A tyrosine on a beta strand offers its ring to the binder at this site, with a glutamate and a lysine close by on the same strand. The target is a sigma 54 modulation protein / S30EA ribosomal protein from unclassified sequences, possibly a single domain of it, and the binder is a helical miniprotein of 73 residues. All structures and binding outcomes described here come from a structure prediction model, and none is measured.

Target sequence: MELQVNAAEGMQTSTALEDHIRAKLAGVERRFGERVTRVETYLKDVNAGKGGVDTTCTLEAHPSGLNPVVVESQATDAYSATHDAARKLEKALEHRFARAEGPHR

Starting binder: SMEGATLAAIVFRAYNLIQRLRARGMYRTARRLDRARRRVMPRILNEDLDDDAYERLRQRALRVLRRIERALQ

A model of the two together, with the target as the first chain:
């Protein structure tokens, strides 16, 4: 399973943040890595101008032979936003593949 | 060209180009176009989209992206 990380222009990133994203997606790779070819991560900062930085994490997974699965979470930082989005992605992929496997499973 | 890109990639590109409008001081234009971009994303977050619904949203996202590109020219 290939992982791509895309941060919005002007957003500060780091090796530590990228390692965190890979660690949060390790569960997706263990459960679905043979059926998911790629996961793309999109990070952006949304500054409301009333304090705090809101980070949005969008995850797009590419299951073989199916339409992409997209989930999104917003939190006060990139670490929390990624954690929440990864959890949503696991549930979305679980649901998608349960339908594909049919009732005899 | 974004014609072959996924819906999320198109919407993310649009977000970055809107930030460029803001950097040029085009705040009203950027706000209007960002609202259009955000309206596409809520539909995509429903994992039950069939192929036709997905493609219709992707085409809508491309139209929004083109509007932003024209505003930057």
């Amino acid at each position: 399973m290939e992982l791509q990380v895309n941060a919005a222009e002007g957003m500060q990133t780091s090796t530590a943040l990228e390692d965190h994203i890979r660690a949060k997606l390790a569960g997706v790779e263990r459960r679905f890595g043979e059926r998911v070819t790629r996961v793309e991560t999109y990070l952006k900062d949304v500054n409301a101008g009333k304090g705090g930085v809101d980070t949005t994490c969008t995850l797009e997974a590419h299951p073989s032979g199916l339409n992409p699965v997209v989930v999104e979470s917003q939190a006060t930082d990139a670490y929390s936003a990624t954690h929440d989005a990864a959890r949503k992605l696991e549930k979305a992929l679980e649901h998608r593949f349960a339908r594909a496997e049919g009732p005899h499973r | 060209s974004m014609e072959g890109a996924t819906l999320a990639a198109i919407v993310f590109r649009a977000y970055n180009l809107i930030q460029r409008l803001r950097a040029r001081g085009m705040y009203r234009t950027a706000r209007r176009l960002d609202r259009a971009r955000r309206r596409v994303m809520p539909r995509i977050l429903n994992e039950d989209l069939d192929d036709d619904a997905y493609e219709r949203l992707r085409q809508r996202a491309l139209r929004v992206l083109r509007r932003i590109e024209r505003a930057l020219q």

The tyrosine is target Y42, flanked by E40 and K44. The binder's first helix lies across this region and target N6 to E9, its second reaches target V70 to E72, and its third meets the target loop holding N67 and P68. Each mutant is compared with the parent sequence, meaning the best design so far.

What happens when the binder takes F12V and M41Y together? F12, on the first helix, rests against target N6, A7, A8 and Y42, while M41, on the second, only grazes target T58 and E72.

Prediction: The modelled interface deteriorates sharply, and the mutant cannot be placed reliably. Valine probably covers too little of the surface under the ring, although the tyrosine could also be responsible.

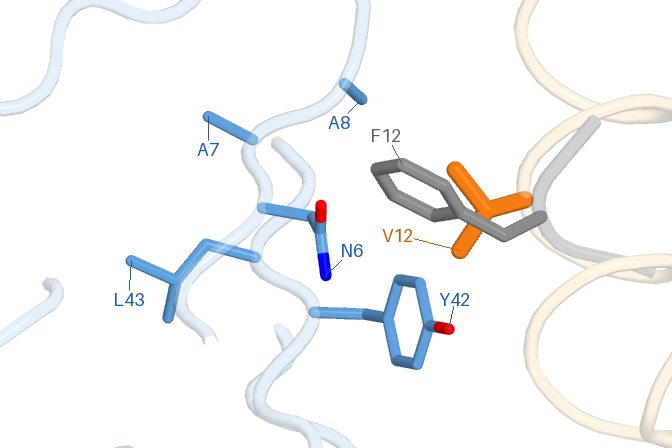
F12V beside target N6, A7, A8, Y42 and L43, with the old side chain in gray, the new one in orange and target residues in blue. Only one of the repeated predictions is pictured each time, with dashes for its possible hydrogen bonds; a bond that most other predictions lack is treated as absent in the text.

What does D51N do on the binder's third helix, where the aspartate forms a hydrogen bond with target N67?

Prediction: Predicted affinity holds about steady, and the parent sequence stays. Asparagine keeps the bond and rests against N67, and binder Y54 gains a hydrogen bond to target E60. The negative charge seems dispensable.

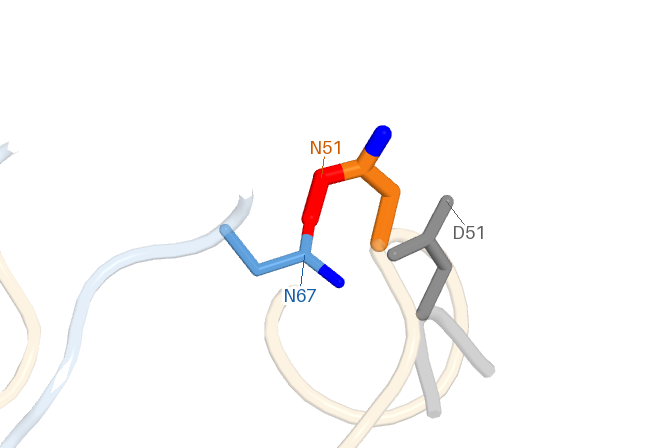
D51N with target N67.

How does the binder respond to F12L alone, with leucine replacing the ring that lies on target N6, A7, A8 and Y42?

Prediction: A large decrease in predicted affinity follows, and no dependable pose emerges. Leucine is also hydrophobic, so the likely requirement is the breadth and flatness of an aromatic ring.

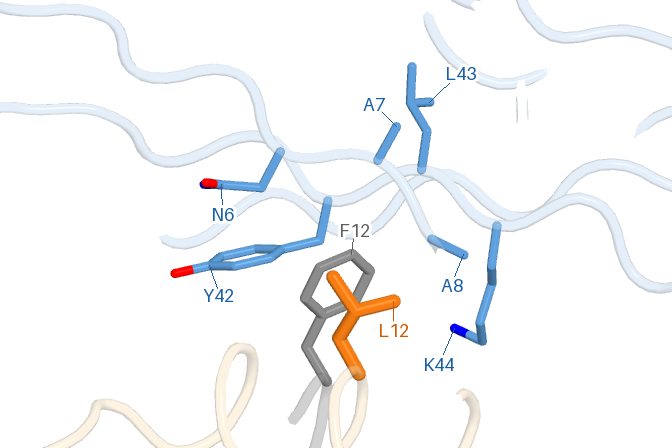
F12L among target N6, A7, A8, Y42, L43 and K44.

What about F12A, which leaves a methyl group where the binder's ring meets target N6 to A8 and Y42?

Prediction: The modelled interface deteriorates severely, again without a trustworthy placement. Alanine suits a helix, which suggests that lost contact surface is the cause.

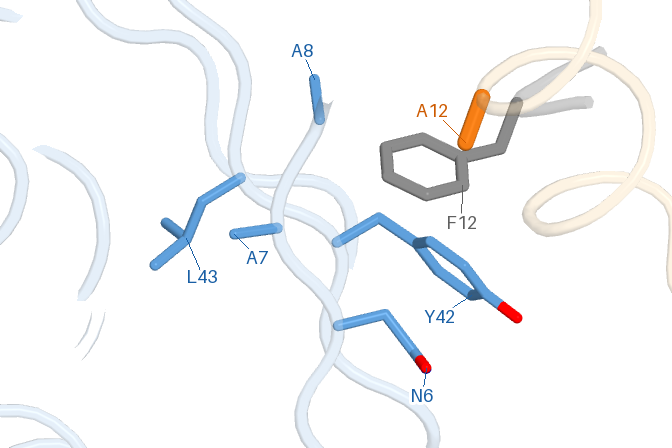
F12A near target N6, A7, A8, Y42 and L43.

And what of F12W, which offers a larger aromatic group to that same patch of target N6 to A8 and Y42?

Prediction: Predicted affinity decreases greatly. Tryptophan reaches the same partners, but its neighbours shift: binder Y15 leaves target A8, and binder N16 loses its hydrogen bond to the backbone of target E9. New contacts, including binder A9 with target Y42, do not compensate. The extra bulk may disturb how the helix sits.

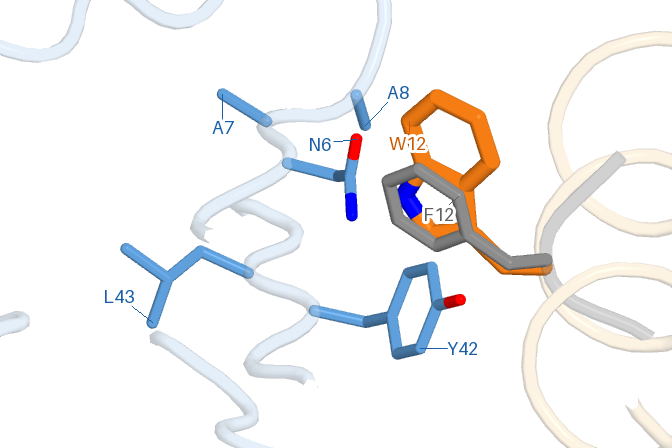
F12W with target N6, A7, A8, Y42 and L43.

How does F12L fare alongside L45K? Binder F12 occupies the patch beside target Y42, and L45, on the second helix, leans on target V71 and E72.

Prediction: The modelled interface deteriorates markedly, leaving the binder's position uncertain. Lysine could in principle pair with E72, but no rescue appears. Since F12L does this much alone, little can be learned about L45K.

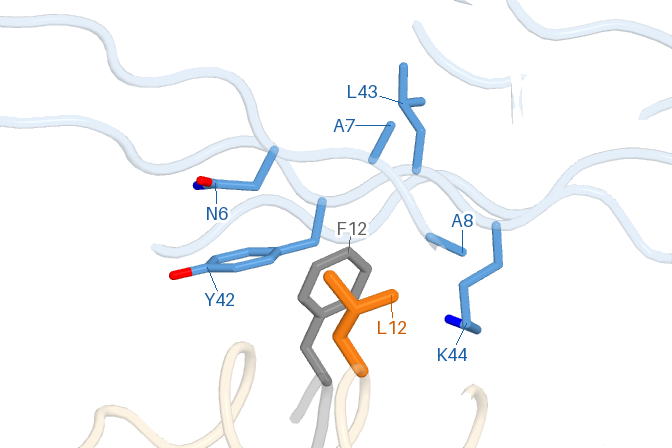
F12L, shown with target N6, A7, A8, Y42, L43 and K44.

What follows from Y15W with L45V? Binder Y15, on the first helix, touches target A8 and K44 and hydrogen-bonds to the backbone of D45, while binder L45 meets target V71 and E72.

Prediction: Predicted affinity is essentially unchanged, so neither change is kept. Tryptophan gives up the hydrogen bond but spreads over target A8, K44, D45 and V46, and valine retains only E72. Wider coverage may offset the losses.

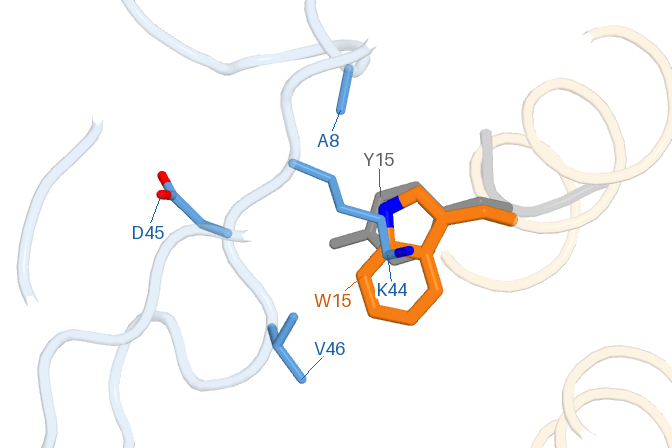
Y15W against target A8, K44, D45 and V46.

What do L7P and A9R bring to the start of the binder's first helix? L7 only brushes target E60, and A9 scarcely reaches target Y42.

Prediction: The modelled interface improves greatly, and both changes enter the parent sequence. Arginine lies along target Y42 and forms a salt bridge with E40, while proline makes no lasting contact. Binder A8 leaves target Y42 and E60, and the backbone of binder L49 gains a hydrogen bond to target N67. Covering Y42 plausibly helps, but proline may also shape the start of the helix, and the credit cannot be divided.

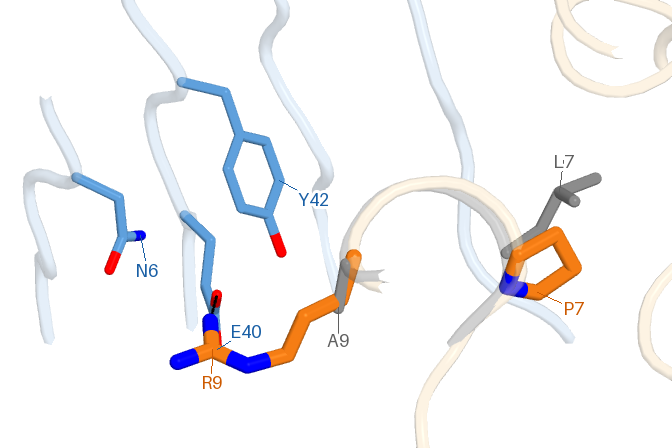
A9R and L7P, with target N6, E40 and Y42.

What is the effect of R9Y with Y15E? Binder R9 engages target E40 and Y42, and Y15 now covers target A8, K44 and V46 while bonding to the D45 backbone.

Prediction: Predicted affinity decreases steeply. Tyrosine at position 9 still touches target Y42 but loses the salt bridge. Glutamate pairs with target K44 and gives up the old ring's other contacts, and binder F12 loses a contact with K44. An exposed charge pair may be a poor substitute for a ring, though either change could contribute.

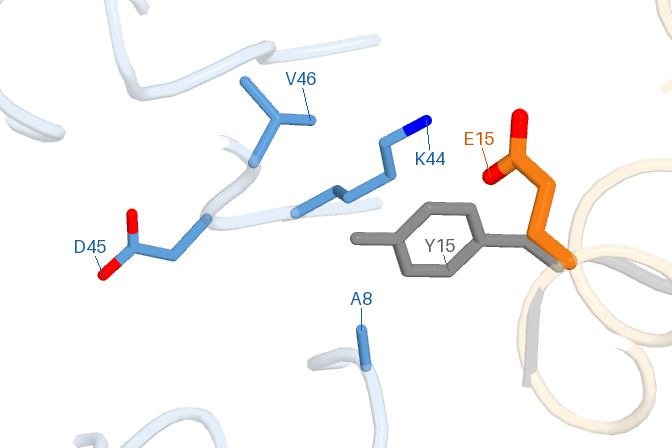
Y15E beside target A8, K44, D45 and V46.

How do A8G and Y54F fare together? Binder A8 sits against target V70, and Y54, on the third helix, against target N67 and P68.

Prediction: The modelled interface deteriorates heavily, with no reliable binding pose. Glycine removes a small hydrophobic contact and tends to loosen helices, making it the likelier cause, but this pair alone cannot establish that.

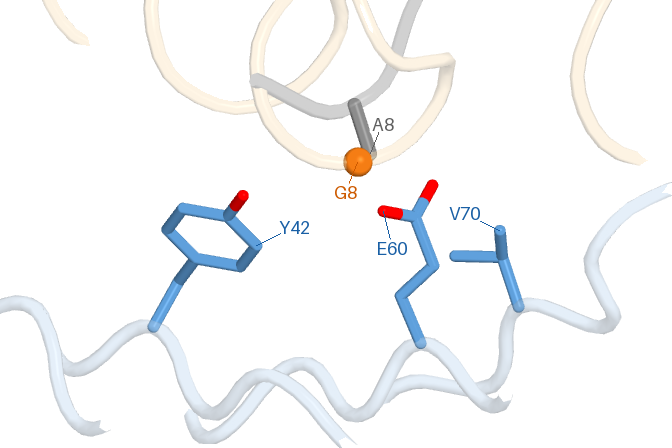
A8G near target Y42, E60 and V70.

What does P42D do in the binder's second helix, where the proline has no consistent contact with the target?

Prediction: Predicted affinity increases, and P42D joins the parent sequence. Aspartate makes no lasting contact either, and the hydrogen bond from binder L49 to target N67 disappears, so contacts do not explain the gain. Removing a proline may steady the helix, and aspartate may suit the binder's nearby arginines.

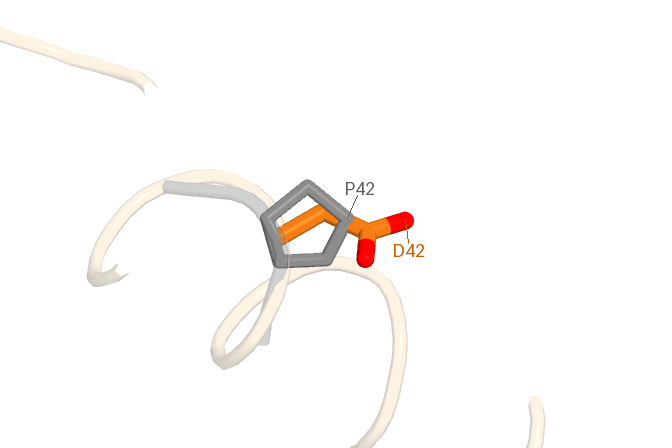
P42D, with no target residue near enough to draw.

What happens with R9F alone, given that the binder's arginine pairs with target E40 and lies on Y42?

Prediction: The modelled interface is about as good as before, and arginine stays. Phenylalanine keeps the Y42 contact without a salt bridge, suggesting that a ring can stand in for arginine here. This also points to Y15E as the likelier source of the loss seen with R9Y and Y15E.

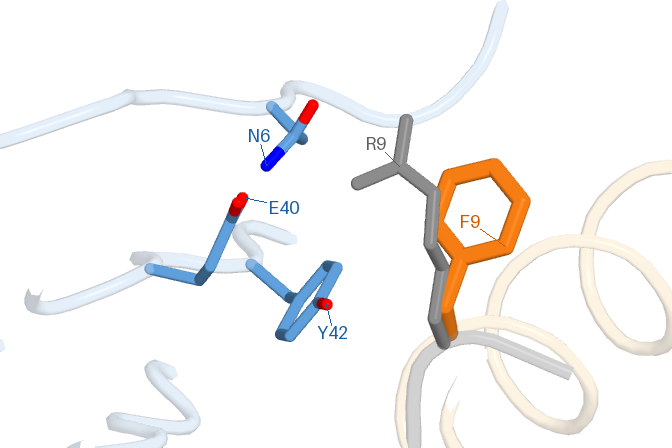
R9F with target N6, E40 and Y42.

How does F12L behave in the current parent sequence, where the binder's ring touches target N6, A7, A8, Y42 and K44?

Prediction: There is a large decrease in predicted affinity. This time the binder can be placed, but leucine reaches only target A8 and Y42. It apparently cannot span the patch as phenylalanine does.

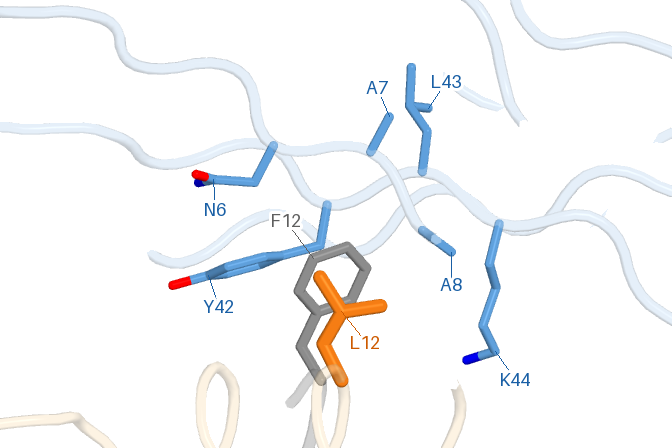
F12L amid target N6, A7, A8, Y42, L43 and K44.

What does Y54F do by itself, removing the hydroxyl from the binder ring that rests on target N67 and P68?

Prediction: Predicted affinity hardly moves, and the change is not carried forward. Phenylalanine keeps both contacts, and binder D48 gains contacts with target R96 and R99, including a salt bridge to R96. The hydroxyl appears unnecessary, which strengthens the suspicion of A8G in the earlier pair.

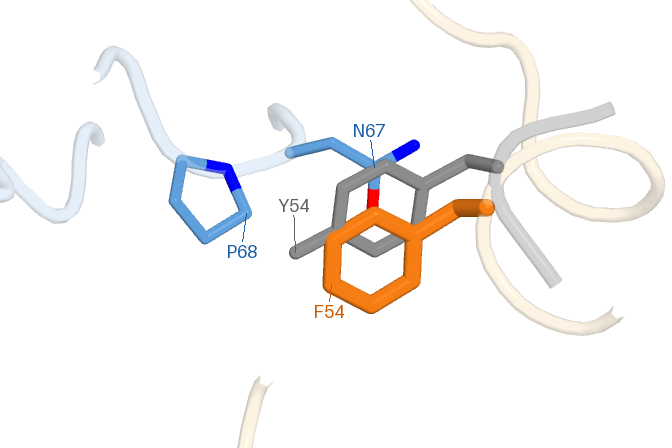
Y54F against target N67 and P68.

What comes of L45P with D51L? Binder L45 lies across target V70, V71 and E72, and D51 hydrogen-bonds to target N67.

Prediction: The modelled interface deteriorates. Proline only skims target V70 and leucine only skims N67, although the backbone of binder L49 regains its bond to N67. Lost hydrophobic coverage and a proline within the helix are plausible causes, but D51L may share the blame.

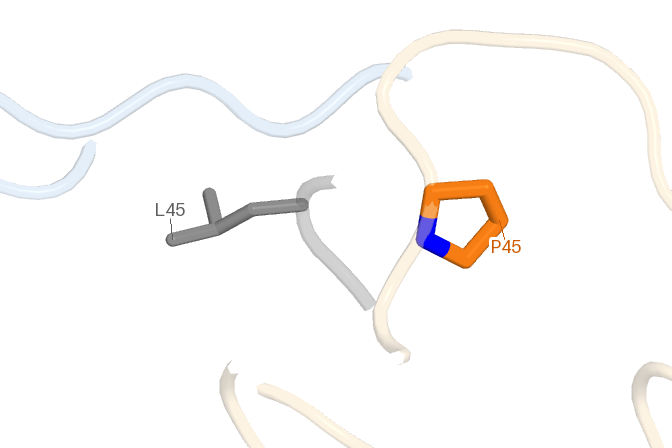
L45P, with the old binder superposed on the new pose and no target residue close enough to draw.

What if F12L is paired with A14G? Binder F12 spans target N6 to A8, Y42 and K44, while A14, on the same helix, has no regular target partner.

Prediction: Predicted affinity decreases sharply. Leucine holds only target Y42, binder Y15 loses target A8, and binder M41 loses target T58. F12L could account for the outcome, and any cost of the glycine cannot be separated out.

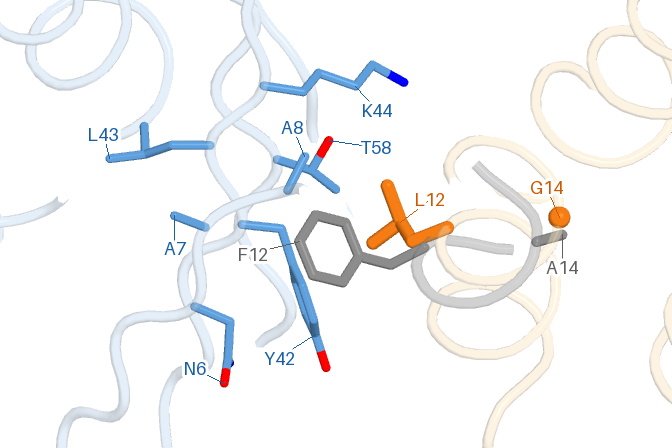
F12L and A14G, with target N6, A7, A8, Y42, L43, K44 and T58.

How do Y15T and D50N affect the binder? Y15 contacts target A8, K44 and the D45 backbone, while D50, in a loop, lies at the fringe of target N67.

Prediction: The modelled interface deteriorates. Threonine retains only target K44, and asparagine remains marginal. Binder F12 loses target K44 and binder M41 slips from target T58 to E72, while new contacts at binder N16 and E47 do not make up the difference. The missing ring is the likelier cause, though it is not tested alone.

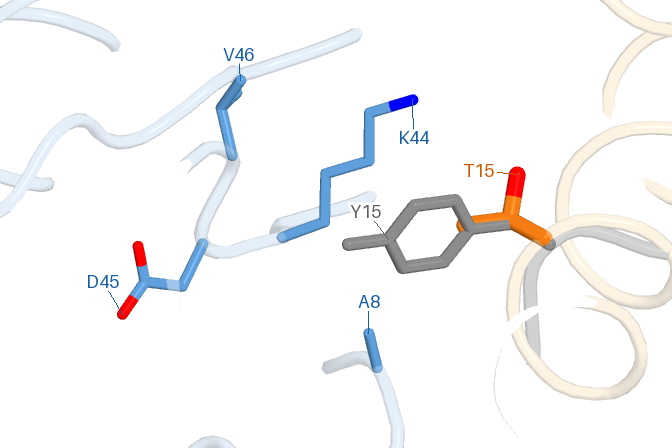
Y15T near target A8, K44, D45 and V46.

What does D51E do, lengthening the binder side chain that hydrogen-bonds to target N67?

Prediction: Predicted affinity stays about level, and aspartate is retained. Glutamate loses the bond and makes only glancing contact with N67, so that bond probably contributes little.

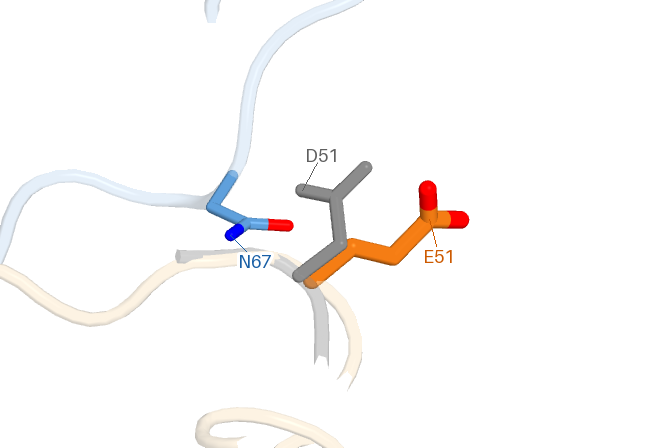
D51E beside target N67.

The best design overall carries L7P, A9R and P42D. Its modelled interface is confidently placed and greatly improved over the start.

Final binder: SMEGATPARIVFRAYNLIQRLRARGMYRTARRLDRARRRVMDRILNEDLDDDAYERLRQRALRVLRRIERALQ

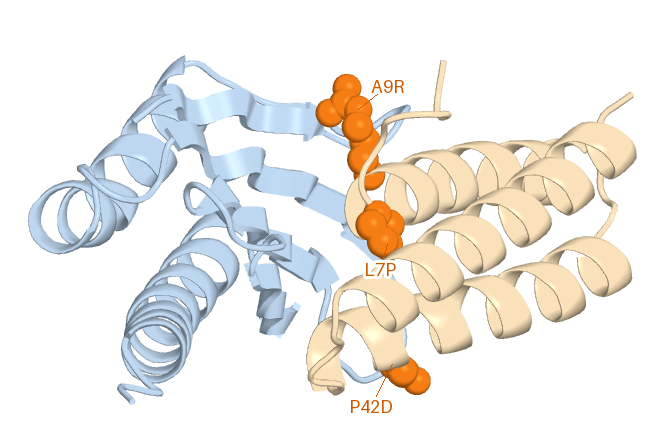
The final complex, with the target in pale blue, the binder in pale orange and the side chains that differ from the start as orange spheres.

What, then, does this target want from a binder? Above all, the predictions favor phenylalanine at binder position 12, spanning target N6 to A8, Y42 and K44. They favor a large aromatic residue at position 15, beside target A8 and K44, and arginine or phenylalanine at position 9, over target Y42, in a helix that has proline at position 7. On weaker evidence from paired changes, they favor alanine at position 8 against target V70, and leucine or perhaps valine at position 45 near target E72. Aspartate is preferred to proline at position 42, although neither has a lasting target contact.

Near target N67 and P68 the predictions are more permissive, accepting aspartate, asparagine or glutamate at binder position 51 and tyrosine or phenylalanine at 54. They argue against smaller side chains or tryptophan at position 12 and, more tentatively, against glutamate or threonine at 15, glycine at 8 and proline at 45.